Walking a Nanobody Across the Surface of a DUF296 Domain-Containing Protein

The target is a DUF296 domain-containing protein from Bacteria candidate phyla, and its sequence, which may be one domain of the whole, is: MLKARSGNYLVVRFQDGEALPQGLLELGIRAGAILGGVGMLRDLVLAYWNGEEYVRAPVEEPVELISFQGNFGEREGEIVAHVHAAVAKEGGAALGGHLVEATVHNTAEVIILELPGISMERRPEPSGLAGLYPKETG
The binder is a nanobody, numbered here simply by counting along the chain, and it starts as: QVQLVETGGGLVQPGGSLRLSCTASGFTLSEYGVTWYRQAPGKQRELVAVIRAIKNRTNYTDSVRGRFTISRDNTKNMVYLQMNSLKPEDTAVYYCNVDLGDSWGQGTQVTVSS

In silico complex, binder last:
């Protein structure tokens, strides 16, 4: 991956063949926002929470990355990247959901805002999901 | 609820090998990405190796690349971590988890000591 930083802004270009969300986790960001991303993905798994379980949607072919957003936090001291993506297939049909895994196809270009003054803790909830509990540090 | 069980840890000399196993009750591991983590005393749990749901693609943290191999045996519903050329710094409790999992097993202790 290639990176550049200006203040709390980080621009990351993930190169062909890099894995997501692992490449995001390698950034070491414990509190932050993914402001957006563009590029292409392949070998992608999206997921939808139906109230009881995640319904998984695999997409093996290369797709255009048309929306890429989320946040960084911590759950039990571990970095979590909570990311939703929308992608477009050849011919323009789009689908989206919770990003489980993907391989970068050609490029993925992501803008991140780091939030060092905010704790982004994830906690389990009765829904079966991990909820975000933000608070000021200090 | 997903329940994962780690086995195969032990005491080994530097340069030795171990094979860790990850299994689950009540569901099929082949449908999930599986990650091995480790946690040394007083340290944060860190990612070691990943095997993905699609095409069994693998990734490794730099400190284990070339020494550790993650693999999957779908006929046994198991994921393995083959650890070769073990070093004292590999000493930790090793855990596996699935890509949407929300709980941890007890782990398996690996101790590398002369």
């Amino acid at each position: 991956m290639l990176k550049a930083r200006s203040g709390n802004y980080l621009v990351v270009r993930f190169q062909d063949g890099e894995a997501l969300p692992q490449g995001l986790l390698e950034l070491g960001i414990r509190a932050g926002a993914i402001l957006g991303g563009v590029g292409m993905l392949r070998d992608l798994v999206l997921a939808y929470w139906n109230g009881e379980e995640y319904v998984r949607a695999p997409v093996e072919e290369p797709v255009e990355l048309i929306s890429f957003q989320g946040n960084f936090g911590e759950r039990e001291g571990e970095i979590v990247a909570h990311v939703h993506a929308a992608v477009a297939k050849e011919g323009g049909a789009a689908l989206g959901g919770h990003l489980v895994e993907a391989t970068v196809h050609n490029t993925a270009e992501v803008i991140i805002l780091e939030l060092p003054g905010i704790s982004m803790e994830r906690r389990p909830e009765p829904s079966g999901l991990a909820g975000l509990y933000p608070k000021e540090t200090g | 609820q997903v329940q994962l069980v780690e086995t195969g840890g032990g005491l080994v000399q530097p340069g030795g090998s171990l094979r860790l196993s990850c299994t689950a009750s009540g569901f099929t591991l082949s449908e999930y990405g599986v990650t091995w983590y480790r946690q040394a005393p007083g340290k944060q749990r860190e990612l070691v190796a990943v095997i993905r749901a699609i095409k069994n693609r693998t990734n490794y943290t730099d400190s284990v690349r070339g020494r550790f191999t993650i693999s999957r045996d779908n006929t046994k519903n198991m994921v393995y971590l083959q650890m070769n050329s073990l070093k004292p710094e590999d000493t930790a409790v090793y855990y596996c988890n699935v890509d949407l999992g929300d709980s941890w097993g007890q782990g398996t202790q690996v101790t590398v000591s002369s």
Nothing here was measured at the bench: the structures and the binding outcomes alike are computational predictions.

Round one changes Leu100Asp, in CDR3 of the binder. It is predicted to bind much worse than the template, which stays as it is. In the template, Leu100 rests against Tyr54 and Val100 on the target's strands. With Asp there, the model no longer settles on a trustworthy placement, so there are no new contacts to read. The likely reason is that a charged side chain is a poor substitute for a greasy one beside an aromatic ring and a valine.

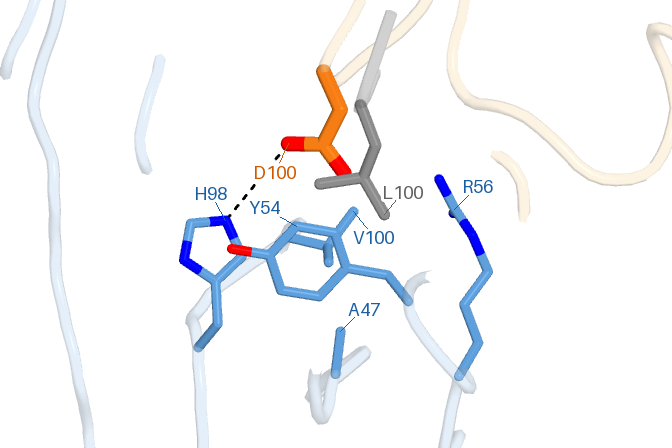
Leu100Asp on the binder, old side chain in gray and new in orange, with target residues Tyr54, His98 and Val100 among those in blue. Throughout, dashed lines are the polar contacts of just the one model drawn; some don't hold up in repeat predictions, and the text doesn't count them.

Round two moves to CDR2 with Ala53Gly. The score puts it far below the template, so it is not kept. Ala53 touches the target through its backbone, which hydrogen-bonds to the target's Glu101. Glycine has a backbone too, but the predicted complex loses its definition. Perhaps glycine's extra flexibility makes this stretch harder to hold in place; the contacts alone cannot show it.

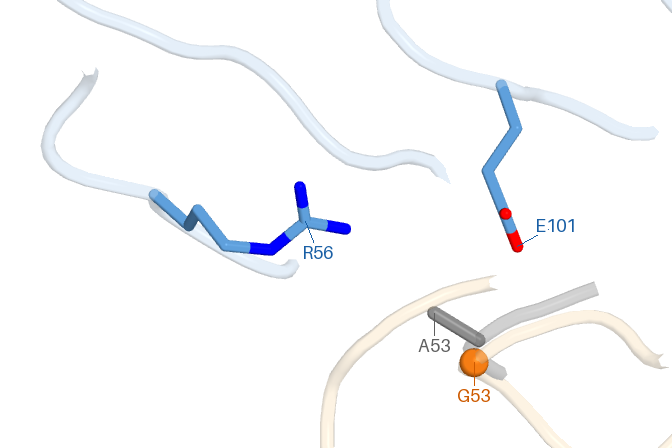
Ala53Gly on the binder, with target residues Arg56 and Glu101.

Round three is Arg52Glu, next door in CDR2. It is predicted to be strongly deleterious, and the template stands. Arg52 is busy: it forms a salt bridge with the target's Glu101, and its side chain hydrogen-bonds to Thr103 and to the backbone of Asp43 and Ala102. The Glu version gives no reliable pose. A plausible reading is charge: the change swaps an attraction to Glu101 for a repulsion.

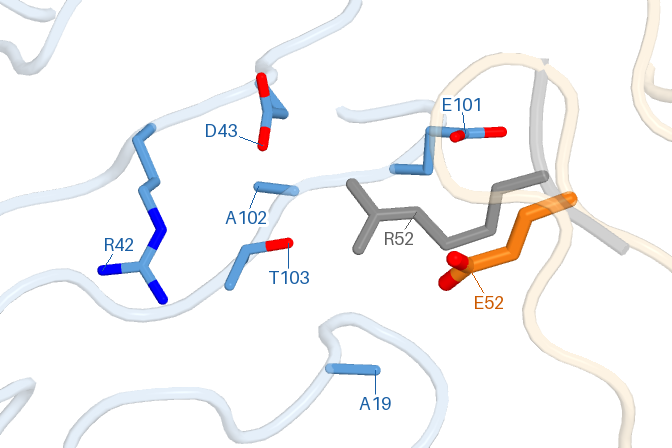
Arg52Glu on the binder, with target residues Asp43, Glu101, Ala102 and Thr103 among those shown.

Round four is Ala53Ile. This one is predicted to bind better, and it becomes the new template. The backbone hydrogen bond to the target's Glu101 survives, and the larger side chain now reaches Val45 and Glu101. Elsewhere, Leu100 trades its contact with Val100 for one with His98, and Glu31 loses a backbone hydrogen bond to Arg56. The gain probably comes from the added greasy surface, which has a valine to lie against.

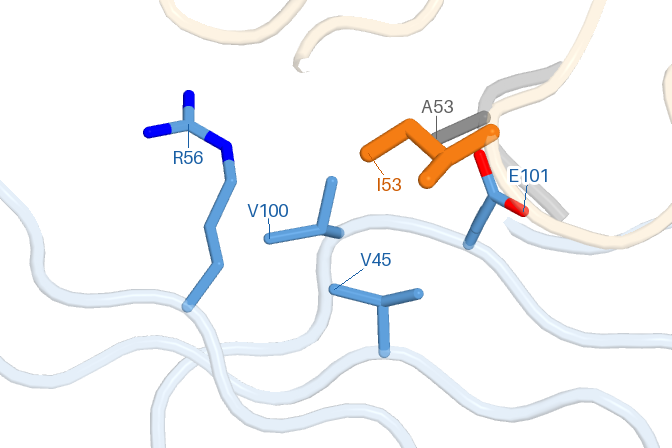
Ala53Ile on the binder, with target residues Val45, Arg56, Val100 and Glu101.

Round five changes Tyr32Phe, in CDR1. It is predicted to be neutral, so the template is unchanged. Tyr32 lies against the target's Arg56, and Phe32 does the same. The two side chains differ only by a hydroxyl, which apparently contributes little here; the ring is what they share.

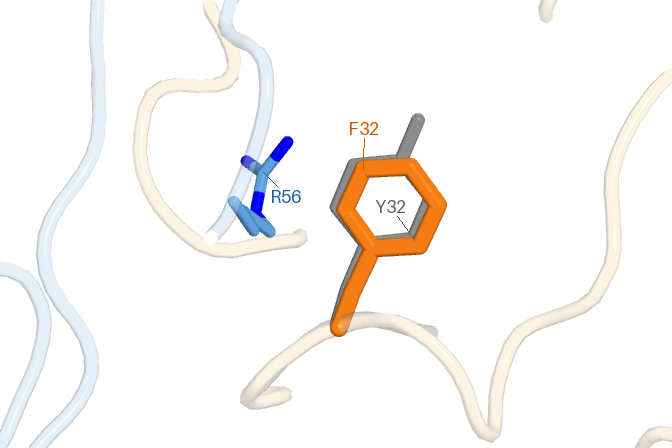
Tyr32Phe on the binder, with target residue Arg56.

Round six is Leu100Lys, back in CDR3. It is inferior by the score, and by a wide margin, so it is dropped. In the current template Leu100 sits against Tyr54 and His98 of the target. Lysine leaves the model without a dependable pose, much as aspartate did. Since both a negative and a positive charge fail here, the problem is more likely charge in a greasy spot than the sign of that charge.

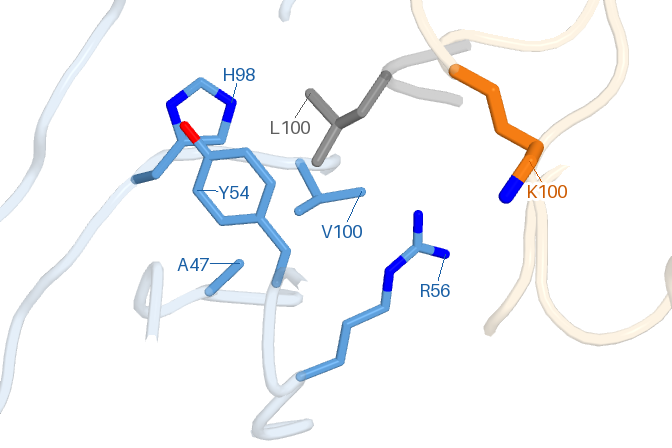
Leu100Lys on the binder, with target residues Tyr54, His98 and Val100 among those shown.

Round seven is Ile54Leu, in CDR2. The prediction is a tie with the template, which is retained. Ile54 nestles among Asp43, Leu44, Val45, Pro58 and Glu60 of the target, while its backbone hydrogen-bonds to Glu101. Leucine keeps all of this except the contact with Leu44. The two side chains are equally large and equally greasy, which fits the result.

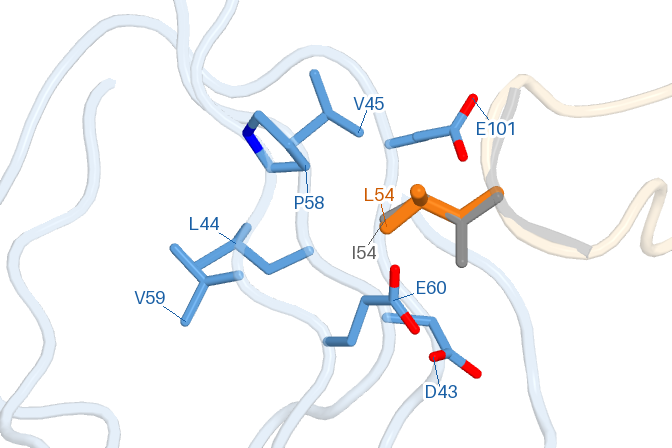
Ile54Leu on the binder, with target residues Leu44, Val45, Pro58 and Glu101 among those shown.

Round eight tries Tyr32Trp, in CDR1. It is predicted to bind worse, and the template holds. Tryptophan still lies against the target's Arg56, and the binder's Asp102 even picks up a contact with Arg75. So the listed contacts do not explain the loss. The bulk of the double ring may be a poor fit, but that is only a guess.

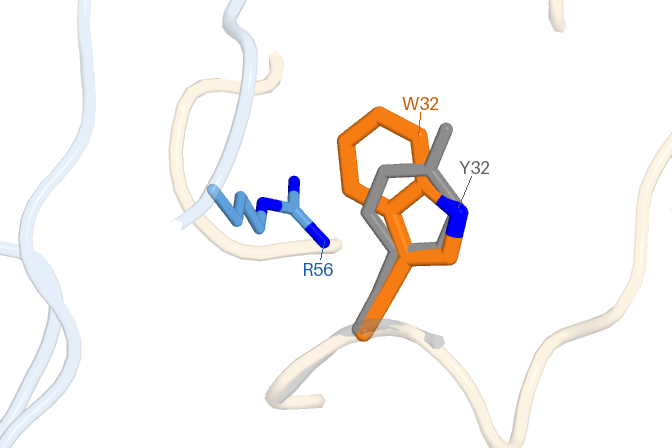
Tyr32Trp on the binder, with target residue Arg56.

Round nine is Asp102Phe, in CDR3. By the score it is inferior to the template, and it goes no further. Asp102 makes a salt bridge with the target's Arg75; Phe102 is left with only a marginal contact there. Two contacts appear elsewhere, a backbone hydrogen bond from Glu31 to Arg56 and Trp104 against Glu76, but they do not make up the difference. Losing a charge that pairs with an arginine is the simplest explanation.

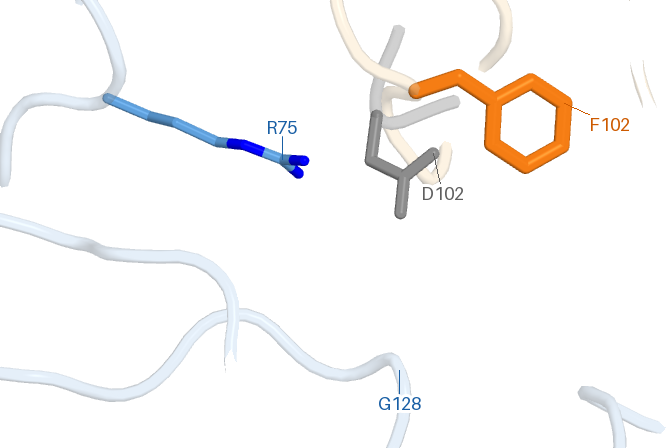
Asp102Phe on the binder, with target residues Arg75 and Gly128.

Round ten is Lys55Tyr, in CDR2. It is predicted to be deleterious, so the template carries on. Lys55 pairs with the target's Asp43 through a salt bridge. Tyr55 still rests against Asp43 and adds a hydrogen bond to Glu60, but the salt bridge is gone. In an acidic corner like this one, a positive charge seems to be worth more than the new hydrogen bond.

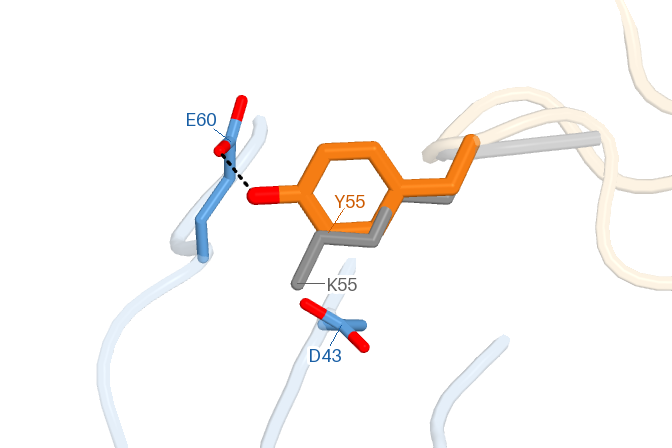
Lys55Tyr on the binder, with target residues Asp43 and Glu60.

Round eleven is Leu100Met, in CDR3. It comes out level with the template, which stays in place. Methionine keeps the contacts with the target's Tyr54 and His98 and adds Val100, while Glu31 regains its backbone hydrogen bond to Arg56. Those extras bring no predicted advantage. What the two side chains share is that they are uncharged, greasy and similar in size, and that appears to be enough.

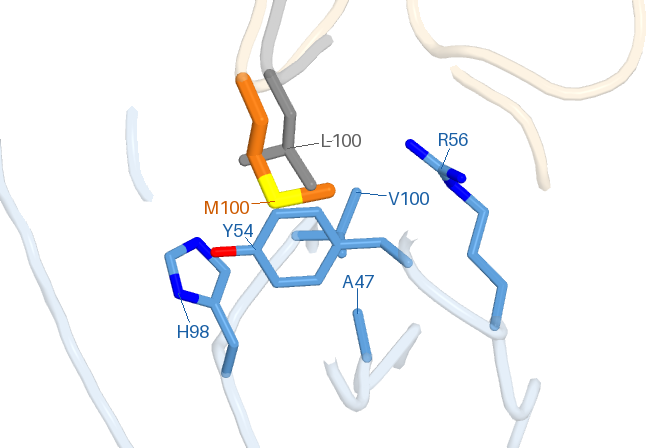
Leu100Met on the binder, with target residues Tyr54, His98 and Val100 among those shown.

Round twelve is Arg52Phe, in CDR2. It is superior by the score and becomes the template. The salt bridge to Glu101 and the hydrogen bonds of Arg52 all go. In their place, Phe52 lies against Ala19, Gln22 and Glu101 of the target. Its neighbor Arg57 changes partners too: it gives up a salt bridge with Asp43 and an awkward closeness to Arg42, and its side chain now hydrogen-bonds to Thr103 and to the backbone of Gly17 while resting on Ala19. The gain may come from the new aromatic contact, from the rearranged Arg57, or from both; this round cannot separate them. It does suggest that the positive charge at 52 was never essential.

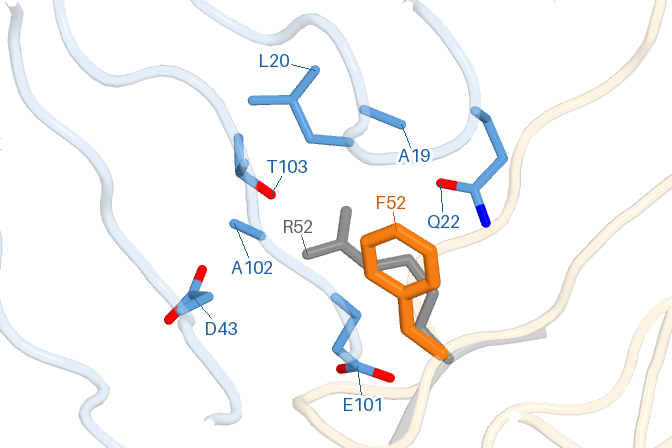
Arg52Phe on the binder, with target residues Ala19, Gln22, Glu101 and Thr103 among those shown.

Round thirteen is Ile54Trp, in CDR2. It is predicted to bind much worse, and the template is kept. Ile54 still has its snug set of neighbors on the target, from Asp43 to Glu60. Tryptophan costs the model its confident pose. Leucine was tolerated here and is no bigger than isoleucine, so size is the likely culprit.

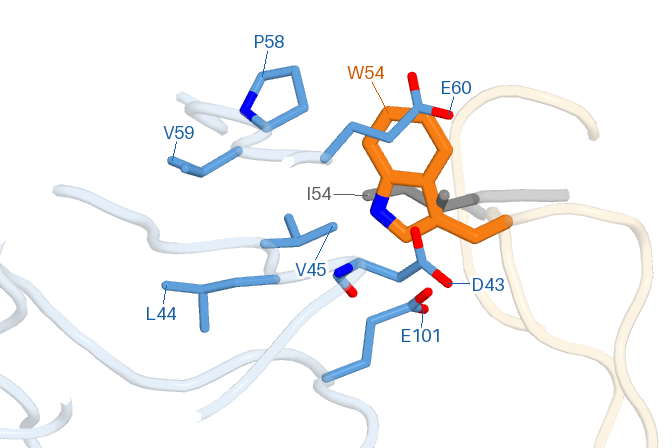
Ile54Trp on the binder, with target residues Leu44, Val45, Pro58 and Glu101 among those shown.

Round fourteen is Glu31Gln, in CDR1. It is predicted to be neutral, and the template does not change. Glu31 is at most grazing the target's Arg56, and Gln31 does no more. Removing a charge that has no close partner would be expected to matter little.

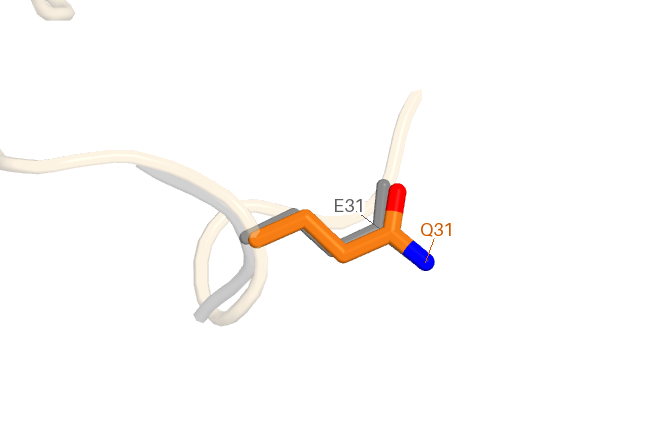
Glu31Gln on the binder, with no target residue close enough to be drawn.

Round fifteen is Asn59Ile, at the far end of CDR2. It is predicted to be beneficial and is adopted as the template. Asn59 was resting on the target's Ala19; Ile59 covers both Ala19 and Gln22. Two contacts fade elsewhere, Val50 with Gln22 and Trp104 with Glu78, yet the balance is favorable. A greasy side chain probably suits the alanine better than a polar amide does.

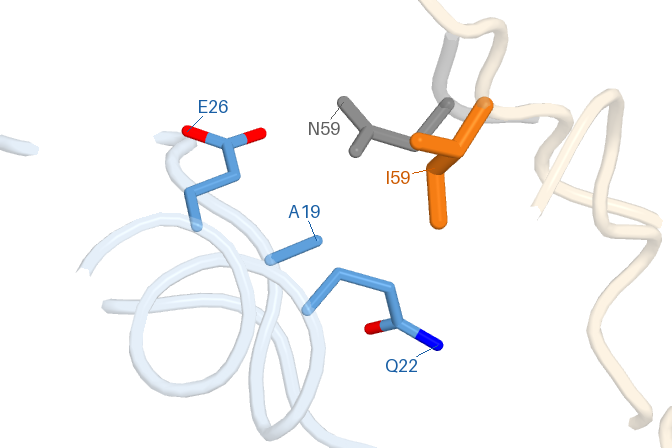
Asn59Ile on the binder, with target residues Ala19, Gln22 and Glu26.

Round sixteen repeats Glu31Gln, this time on the newer template. Again there is no meaningful difference, and the template remains. The side chain still hovers at the edge of Arg56 before and after, so the earlier reading holds with Ile59 in place.

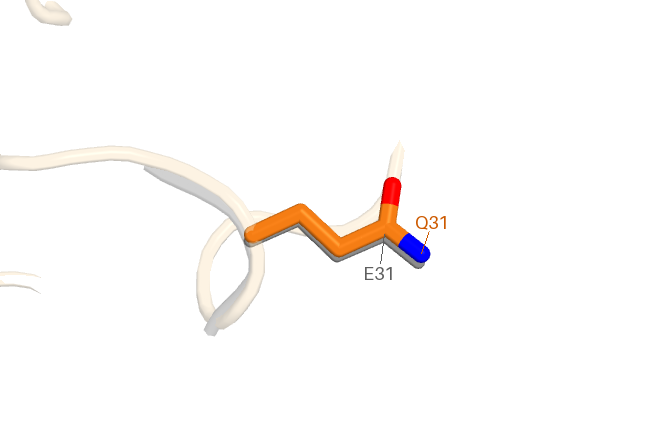
Glu31Gln on the binder, on the newer template, with no target residue close enough to be drawn.

Round seventeen is Val50Phe, in CDR2. It is predicted to bind worse, and the template is left alone. On paper it gains: Phe50 settles on the target's Gln22, which Val50 hardly reached, and Trp104 recovers its contact with Glu78. Against that, the binder's Asp99 now sits near the target's Glu101, like charge to like charge. That may be part of the cost, but the contacts do not settle the matter.

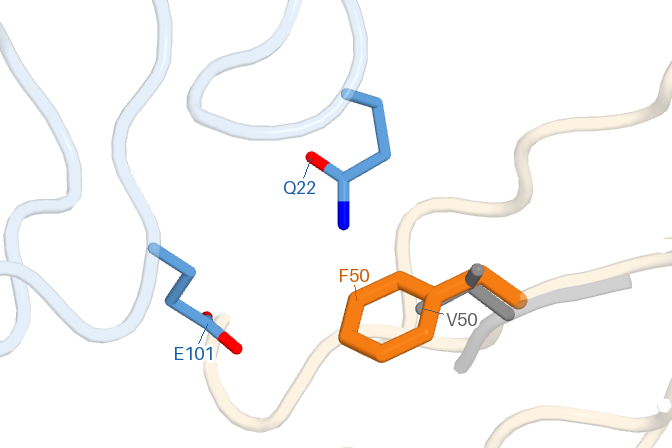
Val50Phe on the binder, with target residues Gln22 and Glu101.

The best design overall is therefore the round-fifteen template, carrying Arg52Phe/Ala53Ile/Asn59Ile. It is predicted to bind far better than the starting nanobody, though the modelled interface earns only moderate confidence. Its sequence is: QVQLVETGGGLVQPGGSLRLSCTASGFTLSEYGVTWYRQAPGKQRELVAVIFIIKNRTIYTDSVRGRFTISRDNTKNMVYLQMNSLKPEDTAVYYCNVDLGDSWGQGTQVTVSS

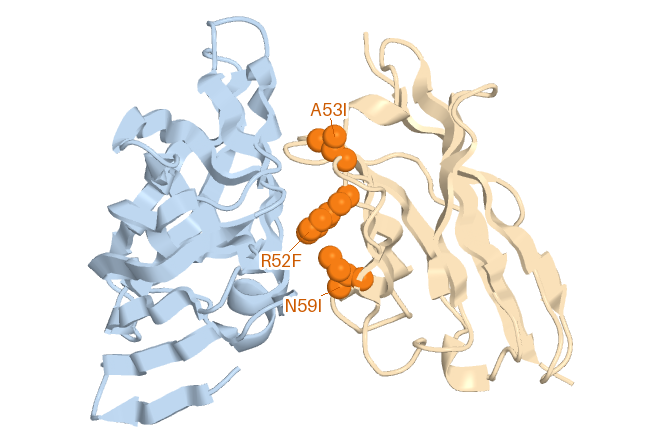
The whole final complex, target in pale blue and binder in pale orange, with the side chains that differ from the start as orange spheres.

So what does this target want from a binder? The predictions favor a greasy CDR2 with charges at its edges. Position 52 does well with an aromatic side chain over Ala19 and Gln22, and poorly with a negative charge near Glu101. Position 53 favors isoleucine against Val45, and glycine is best avoided. Position 54 wants a mid-sized aliphatic, isoleucine or leucine, and not tryptophan. Position 59 favors isoleucine over asparagine.

In CDR3, position 100 wants an uncharged, greasy side chain, leucine or methionine, facing Tyr54 and His98; either charge is predicted to be ruinous. Opposite charges help at the rim: lysine at 55 for Asp43, and aspartate at 102 for Arg75, though each rests on a single substitution. Arg57 and Asp99 also make polar contacts in the final model, but neither was varied, so their worth is untested.

At position 32, a single ring against Arg56 is enough, with or without its hydroxyl, and tryptophan is disfavored. Position 31 hardly cares whether it is charged. Position 50 is better left as valine than enlarged to phenylalanine, a reminder that extra contacts do not guarantee a better prediction.